Designing a nanobody against a Pseudomonas DUF469 family protein

Target, the DUF469 family protein: MLSSQIQELGFELNLGFKEDLSDEAIDAFLDAFLAEAMDANGLDYVGGDDFGLVCLANRGSVSEEQRATVEAWLKGRNELTTIEVSPLLDAWYPEKPINPAS

Starting nanobody, numbered sequentially along its chain: DVQLVESGGGLVQPGGSLRLSCAYSGSILYSPIFDWYRQAPGKERELVAGIMYNILSGADSTNYADSVKGRFTISRDSAKNTVYLQMNSLKPEDTAVYYCNARVGKNGKFEDYWGQGTQVTVSS

Predicted complex (target, then binder):
């Protein structure tokens, strides 16, 4: 939303996969991620296999609790060598300052 | 390399309509986040509209600057690798060079790609 009063928050993921994973193992991980980390937590995803934006499909912001849940889910997996989870940021324009809570 | 080419600009009278197209090509593994920006002479480039594809819902989310909301519509046709900006009820203050921007997930971040722009002039 580009309104000066309402900001939609999300967060970015940067994932590094183990070097020797097959394409099938990566696809299986992504299916699990979308079902268990995204859909089950009411979240949606924009982007690709190893880098993307976690957001709400509806208007609204991702919460810190949802971010923490996704981070914990990722850390419980064994397919990844690198897990980078950004702070909450403007889902549309990450360089914008976070508005004070209203 | 990702390339963006805008088209559809021109001269139109106040109250008229134009549809801008942004054709994209290159190695795009996933749906980019697309934005239209515009820049009038002597002014900073400003955001007009944005569109992103939500993988689970399968729906586009859109955003608009307040100055164009209700008059402009951003859309995309992935089969044609094209993003559109339908501009209705055009005003002289919409006169600007319009740029297409894509943010593509690469190298651990969303990287920006820009077109060269297309001129829109609203004048009697």

All structures and binding effects here are inferred by computation, not observed in experiments.

1. Q: In the binder's CDR2, Met52 packs against target Val46, Leu53 and Trp92. What does p.Met52Arg do?

A: The swap is predicted to be beneficial, and this design becomes the running best. Arg52 keeps those contacts, adds target Cys55 and hydrogen-bonds to the backbone of target Ala91, although binder Tyr30 stops packing on target Asp49. Arginine probably suits the site because its long stem packs like methionine while its tip donates hydrogen bonds.

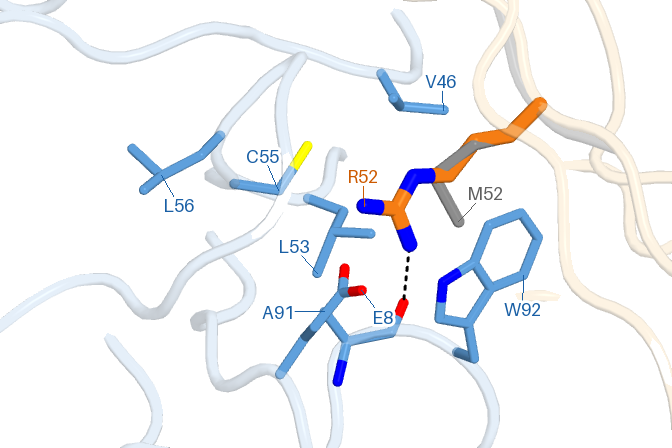
The swap p.Met52Arg near target Val46, Leu53, Cys55, Ala91 and Trp92, with the old side chain gray, the new one orange and target residues blue. These views use one predicted model apiece and draw its polar contacts as dashes; a bond that most other predictions lack is treated as absent in the text.

2. Q: In CDR1, Tyr30 lies on target Gly47 and Gly48 and hydrogen-bonds to Asp49, while binder Asp35 packs against and hydrogen-bonds to target Tyr93. CDR2's Ile51 grazes target Trp92. How does p.Tyr30Asn + p.Asp35Met + p.Ile51Met fare?

A: It is a poorer predicted binder than the running best. Asn30 retains only Gly48, Met35 packs on Trp92 instead of Tyr93, and Met51 remains peripheral. Binder Arg52 and Arg103 gain salt bridges to target Glu8 and Glu12, respectively, but Arg103 loses its bond to the Trp92 backbone. The lost hydrogen bonds and ring packing may outweigh the new charge pairs.

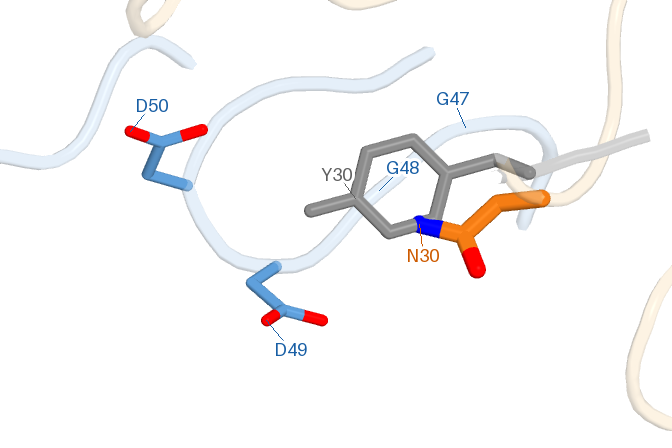
The swap p.Tyr30Asn beside target Gly47, Gly48 and Asp49.

3. Q: Binder Tyr30 covers target Gly47 to Asp49, Ile33 in CDR1 touches target Val46, and Phe110 in CDR3 rests on target Phe51 and Leu53. What follows from p.Tyr30Gly + p.Ile33Leu + p.Phe110Tyr?

A: The design is far less likely to bind, by the model, and cannot be placed reliably on the target. Removing the ring at 30 while altering two hydrophobic contacts plausibly costs too much packing, but the swaps cannot be judged separately.

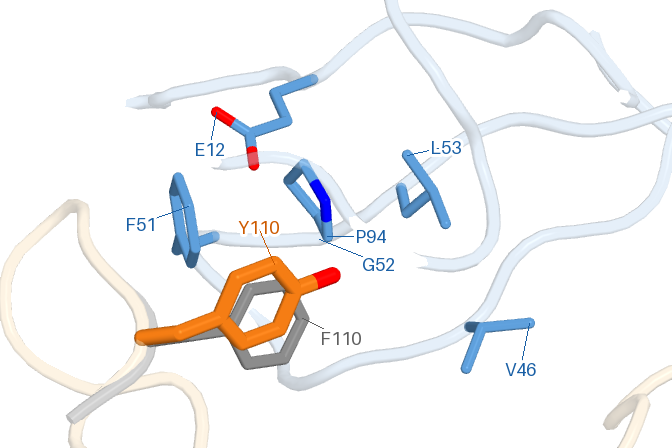
The swap p.Phe110Tyr with target Phe51, Gly52 and Leu53.

4. Q: Ile55 in CDR2 packs on target Leu34 and Tyr45, and its backbone hydrogen-bonds to Asp44 and the Tyr45 backbone. Binder Tyr30 and Arg52 sit on either side of target Val46 to Gly48, hydrogen-bonding to Asp49 and Ala91. What about p.Tyr30Ser + p.Arg52Leu + p.Ile55Met?

A: Together they are predicted to be strongly deleterious, and no dependable docking emerges. Serine lacks tyrosine's broad face and leucine lacks arginine's polar tip, so several supports may disappear at once.

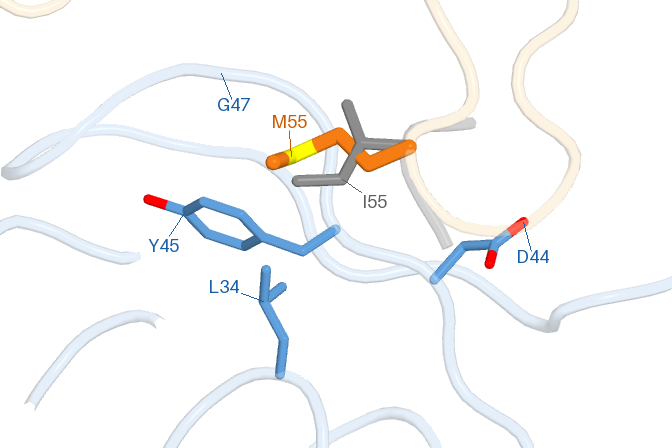
The swap p.Ile55Met near target Leu34, Asp44 and Tyr45.

5. Q: Binder Arg52 hydrogen-bonds to the backbone of target Ala91. Arg103 in CDR3 does likewise with target Trp92 and packs on Tyr93. How does p.Arg52Met + p.Arg103Tyr compare?

A: This is a much poorer predicted binder, with no trustworthy placement. Since Met52 merely restores the starting residue, which allowed docking, suspicion falls on Tyr103. A rigid ring may be unable to reproduce arginine's reach to the target backbone.

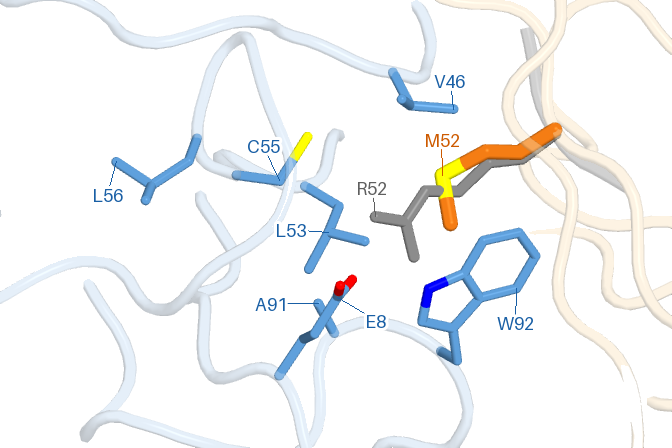
The swap p.Arg52Met among target Val46, Leu53, Cys55, Ala91 and Trp92.

6. Q: Binder Arg52 lies against target Val46, Leu53, Cys55 and Trp92, its tip bonded to Ala91. What is the effect of p.Arg52Tyr alone?

A: By the model, binding becomes far less likely, and the complex has no reliable arrangement. Methionine and arginine both dock here, which suggests that the site accepts a slender, flexible chain more readily than a bulky ring.

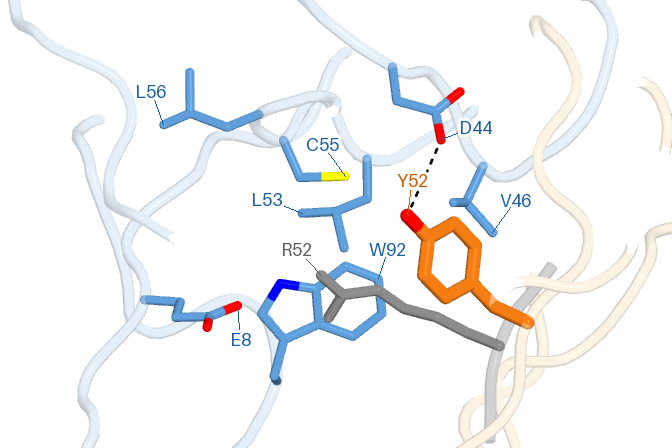
The swap p.Arg52Tyr among target Val46, Leu53, Cys55 and Trp92.

7. Q: Binder Ile55 packs on target Leu34 and Tyr45, with backbone bonds to Asp44 and Tyr45. What does p.Ile55Lys do?

A: It is predicted to be highly deleterious. Lys55 keeps only the bond to Asp44. Binder Arg52 also leaves target Leu53, and framework Ser61 loses its bond to the backbone of target Ala57. In this version of the loop, lysine apparently fails to preserve the backbone pairing with the target's strand.

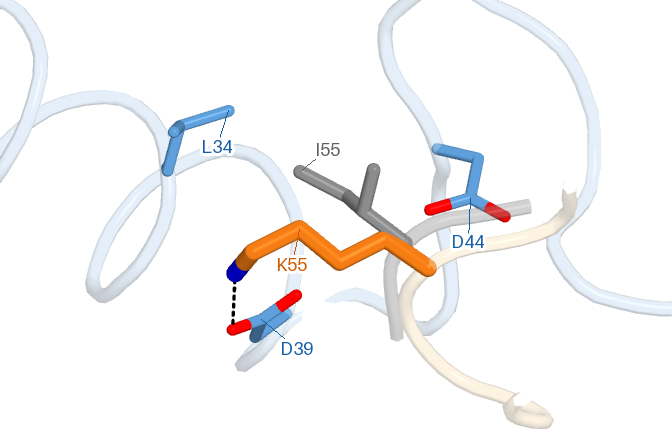
The swap p.Ile55Lys near target Leu34, Asp39 and Asp44, with the old binder laid onto the new pose.

8. Q: The same Ile55 bridges Leu34 in a target helix and Tyr45 in a target strand. How does p.Ile55Tyr fare?

A: The result is a far poorer predicted binder. Tyr55 holds only the backbone bond to target Asp44. Binder Arg52 loses target Leu53, and binder Asn54 and Ser61 lose target Ala57. The ring may be too bulky to let the loop settle, so hydrophobic character alone seems insufficient.

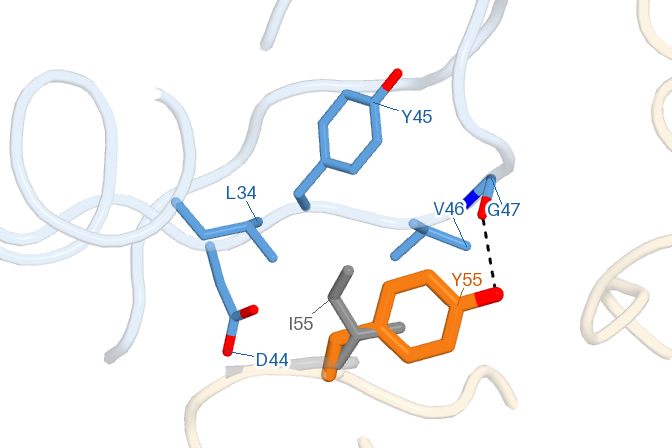
The swap p.Ile55Tyr with target Leu34, Asp44 and Tyr45.

9. Q: Binder Ile51 only brushes target Trp92, whereas binder Arg103 bonds to its backbone and packs on target Tyr93. What comes of p.Ile51Gln + p.Arg103Gly?

A: The pair is much less likely to bind, by the model, and its position on the target is uncertain. Glycine has no side chain to replace arginine's contacts. Position 51 usually faces a nanobody's core, so a polar glutamine could also unsettle the fold.

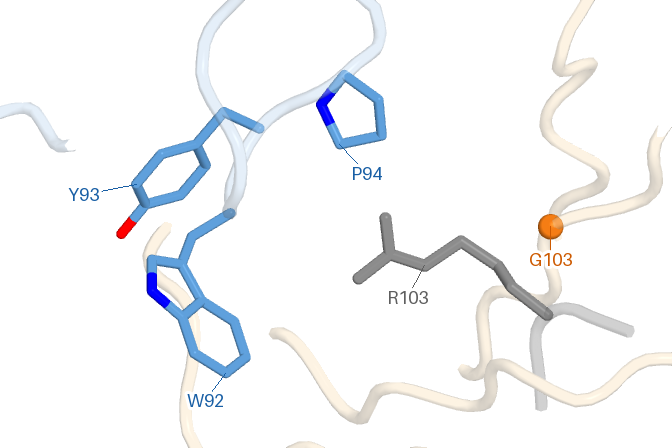
The swap p.Arg103Gly beside target Trp92, Tyr93 and Pro94.

10. Q: Gly50 in CDR2 skims target Trp92 and Tyr93. In CDR3, Gly108 and Lys109 lie lightly against target Phe51, with Gly108 also near Asn14. What happens with p.Gly50Glu + p.Gly108Asp + p.Lys109Leu?

A: These swaps are predicted to be severely deleterious. The nanobody docks differently: Glu50 has no lasting contact, Leu109 grazes target Leu34, and Asp108 packs on target Ala35. Asp108 also makes a backbone bond to target Asp39, leaving like charges close together. Added negative charge may suit this acidic target poorly, and Glu50 may crowd the original interface.

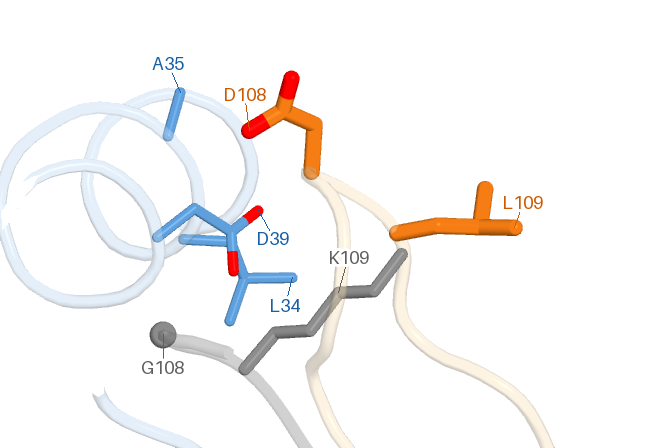
The swaps p.Gly108Asp + p.Lys109Leu near target Leu34, Ala35 and Asp39, with the old binder laid onto the new pose.

11. Q: Binder Asp35 hydrogen-bonds to target Tyr93, binder Gly108 grazes target Asn14 and Phe51, and binder Phe110 packs on target Phe51 and Leu53. How does p.Asp35Ile + p.Gly108Ser + p.Phe110Leu compare?

A: Binding is far less likely, by the model. Ile35 gives up Tyr93 and just brushes Trp92, Ser108 makes a backbone bond to Asn14, and Leu110 trades Leu53 for Glu12. New contacts form with target Trp92, Ile98 and Asn99, but CDR2 loses packing on target Asp44, Leu53 and Ala57. The peripheral gains probably cannot repay these central losses.

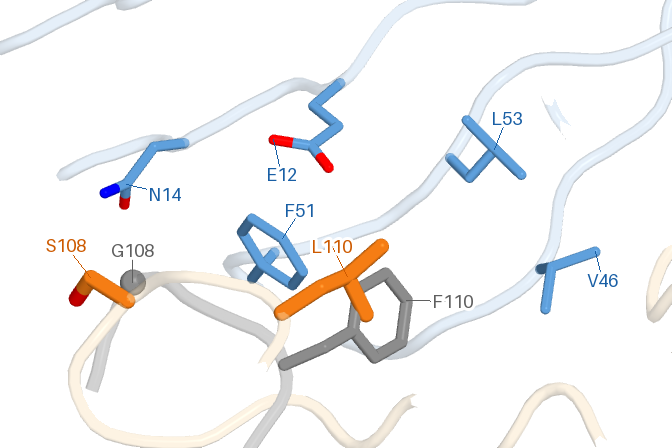
The swaps p.Gly108Ser + p.Phe110Leu with target Glu12, Asn14, Phe51 and Leu53.

12. Q: Binder Ile33 touches target Val46. Leu56 in CDR2 packs on target Leu34, Met38, Asp39 and Asp44, with a backbone bond to Asp44. What does p.Ile33Val + p.Leu56Glu do?

A: It gives a much poorer predicted binder with no convincing docking. Glutamate would face two aspartates, making repulsion a likely cause, though the shorter Val33 may also weaken packing.

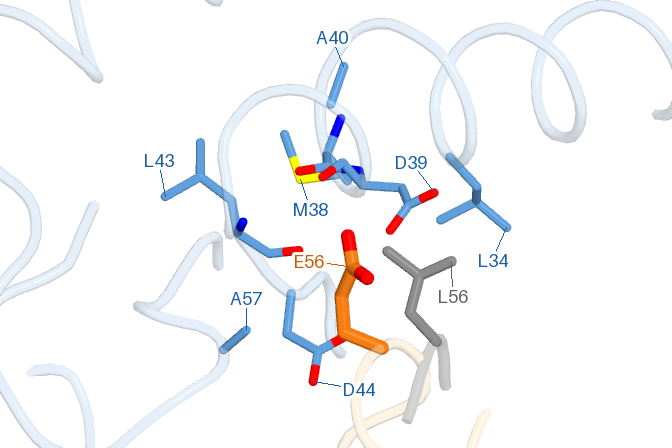
The swap p.Leu56Glu near target Leu34, Met38, Asp39 and Asp44.

13. Q: Binder Ile55 packs on target Leu34 and Tyr45, while its neighbour Leu56 reaches target Leu34, Met38, Asp39 and Asp44. What follows from p.Ile55Lys + p.Leu56Ala?

A: The pair is predicted to be beneficial and is carried into the running best. Lys55 packs on Leu34, keeps the backbone bonds to Asp44 and Tyr45, and hydrogen-bonds to the backbone of target Gly47. Ala56 releases Met38 and Asp39 but retains Leu34 and Asp44. Binder Arg52 gains a bond to the backbone of the target's own Leu56. Given trial 7, the smaller neighbour seems to let lysine fit without disturbing the strand pairing. Ala56 alone is untested.

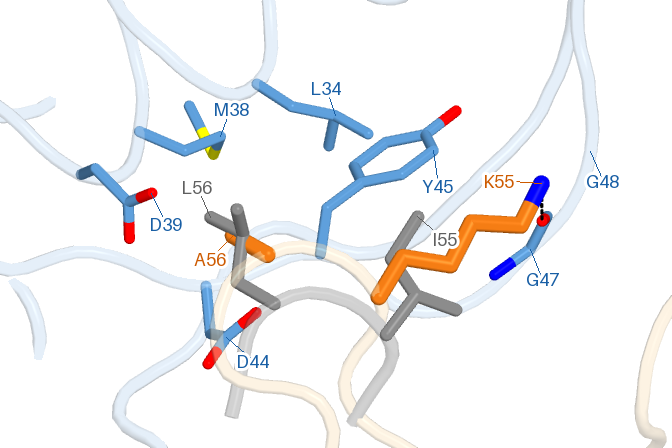
The swaps p.Ile55Lys + p.Leu56Ala with target Leu34, Asp44, Tyr45 and Gly47.

14. Q: In the running best, binder Tyr30 rests on target Gly47 and Gly48. What is the effect of p.Tyr30Arg?

A: The design is a far poorer predicted binder. Arg30 forms a salt bridge with target Asp49 and keeps Gly48, but leaves Gly47, which binder Phe110 now touches. Binder Arg52 loses its bond to target Leu56, and binder Asn54 and Ser61 lose target Ala57. An exposed charge pair apparently cannot replace a flat ring lying over glycines.

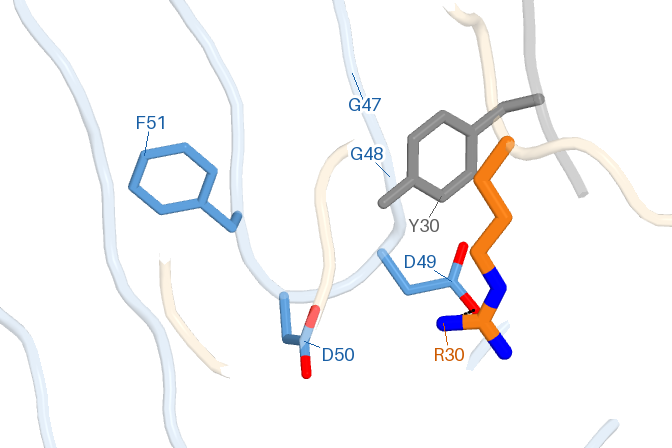
The swap p.Tyr30Arg beside target Gly47, Gly48 and Asp49.

15. Q: With binder Tyr30 still over target Gly47 and Gly48, how does p.Tyr30Asp fare?

A: This swap is predicted to be strongly deleterious. Asp30 packs only on Gly48 and sits near the like-charged target Asp49. Again binder Arg52 loses its bond to target Leu56, and binder Asn54 leaves target Ala57. Repulsion may contribute, but since both charges fare badly, the missing ring is the likelier shared cause.

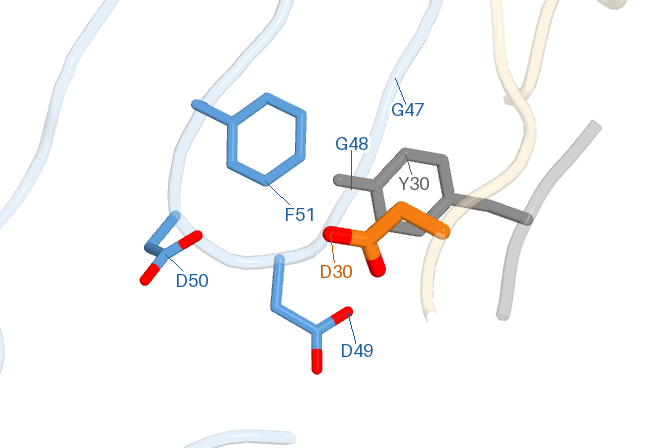
The swap p.Tyr30Asp beside target Gly47, Gly48 and Asp49.

16. Q: Gly58 in CDR2 has no lasting target contact, and Gly105 and Lys109 in CDR3 only graze target Phe51. What comes of p.Gly58Lys + p.Gly105Pro + p.Lys109Arg?

A: The design is more likely to bind, by the model, and all three swaps join the running best. Pro105 packs on target Gly47, while Lys58 stays clear and Arg109 remains marginal. Binder Lys55 gains packing on target Tyr45, and binder Gly108 a backbone bond to target Asn14. Proline may stiffen CDR3, and added positive charge may complement the acidic target, but no swap is isolated.

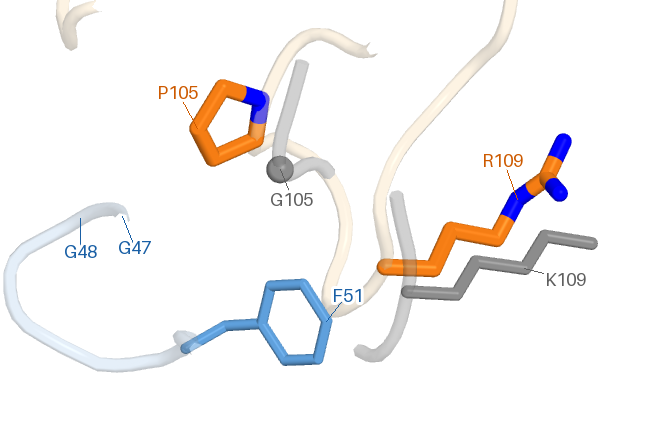
The swaps p.Gly105Pro + p.Lys109Arg near target Gly47, Gly48 and Phe51.

17. Q: Binder Asp35 hydrogen-bonds to target Tyr93. Binder Arg52 bonds to the backbones of target Leu56 and Ala91, and binder Arg103 to that of target Trp92. What does p.Asp35Ser + p.Arg52Phe + p.Arg103Lys do?

A: It yields a much poorer predicted binder that shifts on the target. Phe52 packs on target Asp44, Val46, Cys55 and Trp92 without hydrogen bonding, while Ser35 and Lys103 make only glancing contact. Binder Ile33 and Tyr37 pick up Trp92, but binder Tyr30 loses target Asp49 and binder Leu47 loses target Leu2. Removing these polar anchors together probably lets the nanobody slide.

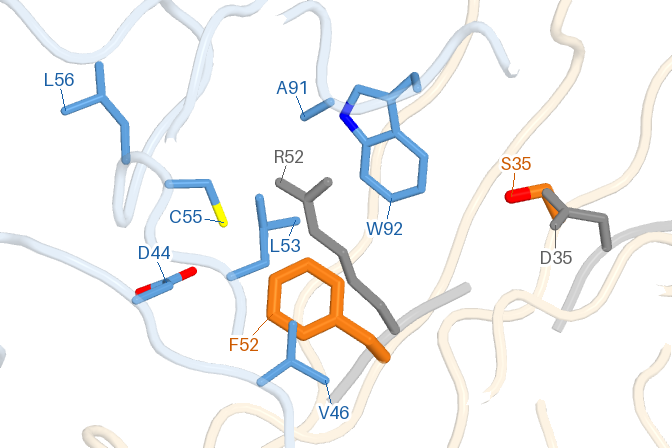
The swaps p.Asp35Ser + p.Arg52Phe among target Val46, Cys55, Ala91 and Trp92.

The best design overall comes from trial 16 and carries p.Met52Arg + p.Ile55Lys + p.Leu56Ala + p.Gly58Lys + p.Gly105Pro + p.Lys109Arg. It is a far better predicted binder than the start, with a confidently modelled interface.

Final nanobody: DVQLVESGGGLVQPGGSLRLSCAYSGSILYSPIFDWYRQAPGKERELVAGIRYNKASKADSTNYADSVKGRFTISRDSAKNTVYLQMNSLKPEDTAVYYCNARVPKNGRFEDYWGQGTQVTVSS

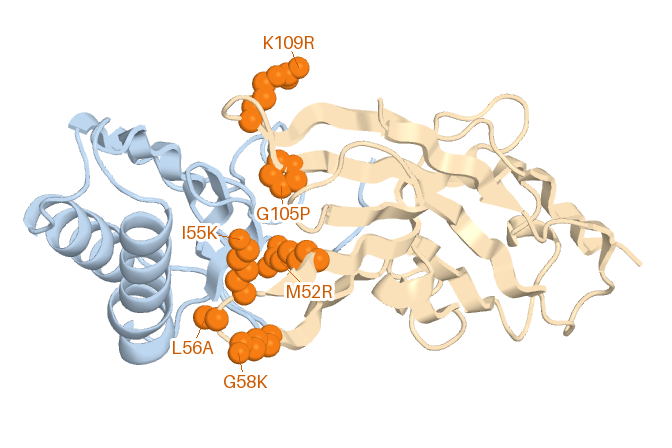
The whole final complex, with the target pale blue, the binder pale orange and side chains that differ from the start as orange spheres.

The predictions favor a CDR2 whose backbone, from 55 to 57, hydrogen-bonds to target Asp44 and Tyr45. Lysine at binder position 55, which also reaches target Gly47 and Asp49, is favored when paired with a small alanine at 56. Position 52 does best with arginine, packing between target Val46 and Trp92 while bonding to the target backbone, and position 30 with tyrosine's flat ring over target Gly47 to Asp49.

With support only from combined swaps, the predictions also favor keeping binder Asp35 and Arg103 against target Trp92 and Tyr93, hydrophobic Ile33 and Phe110 on the target's strands, and Pro105 by target Gly47. They argue against tyrosine at 52 or 55, lysine at 55 beside binder Leu56, charged replacements at 30, new acidic side chains near the target's aspartates, and trading established packing and hydrogen bonds for salt bridges.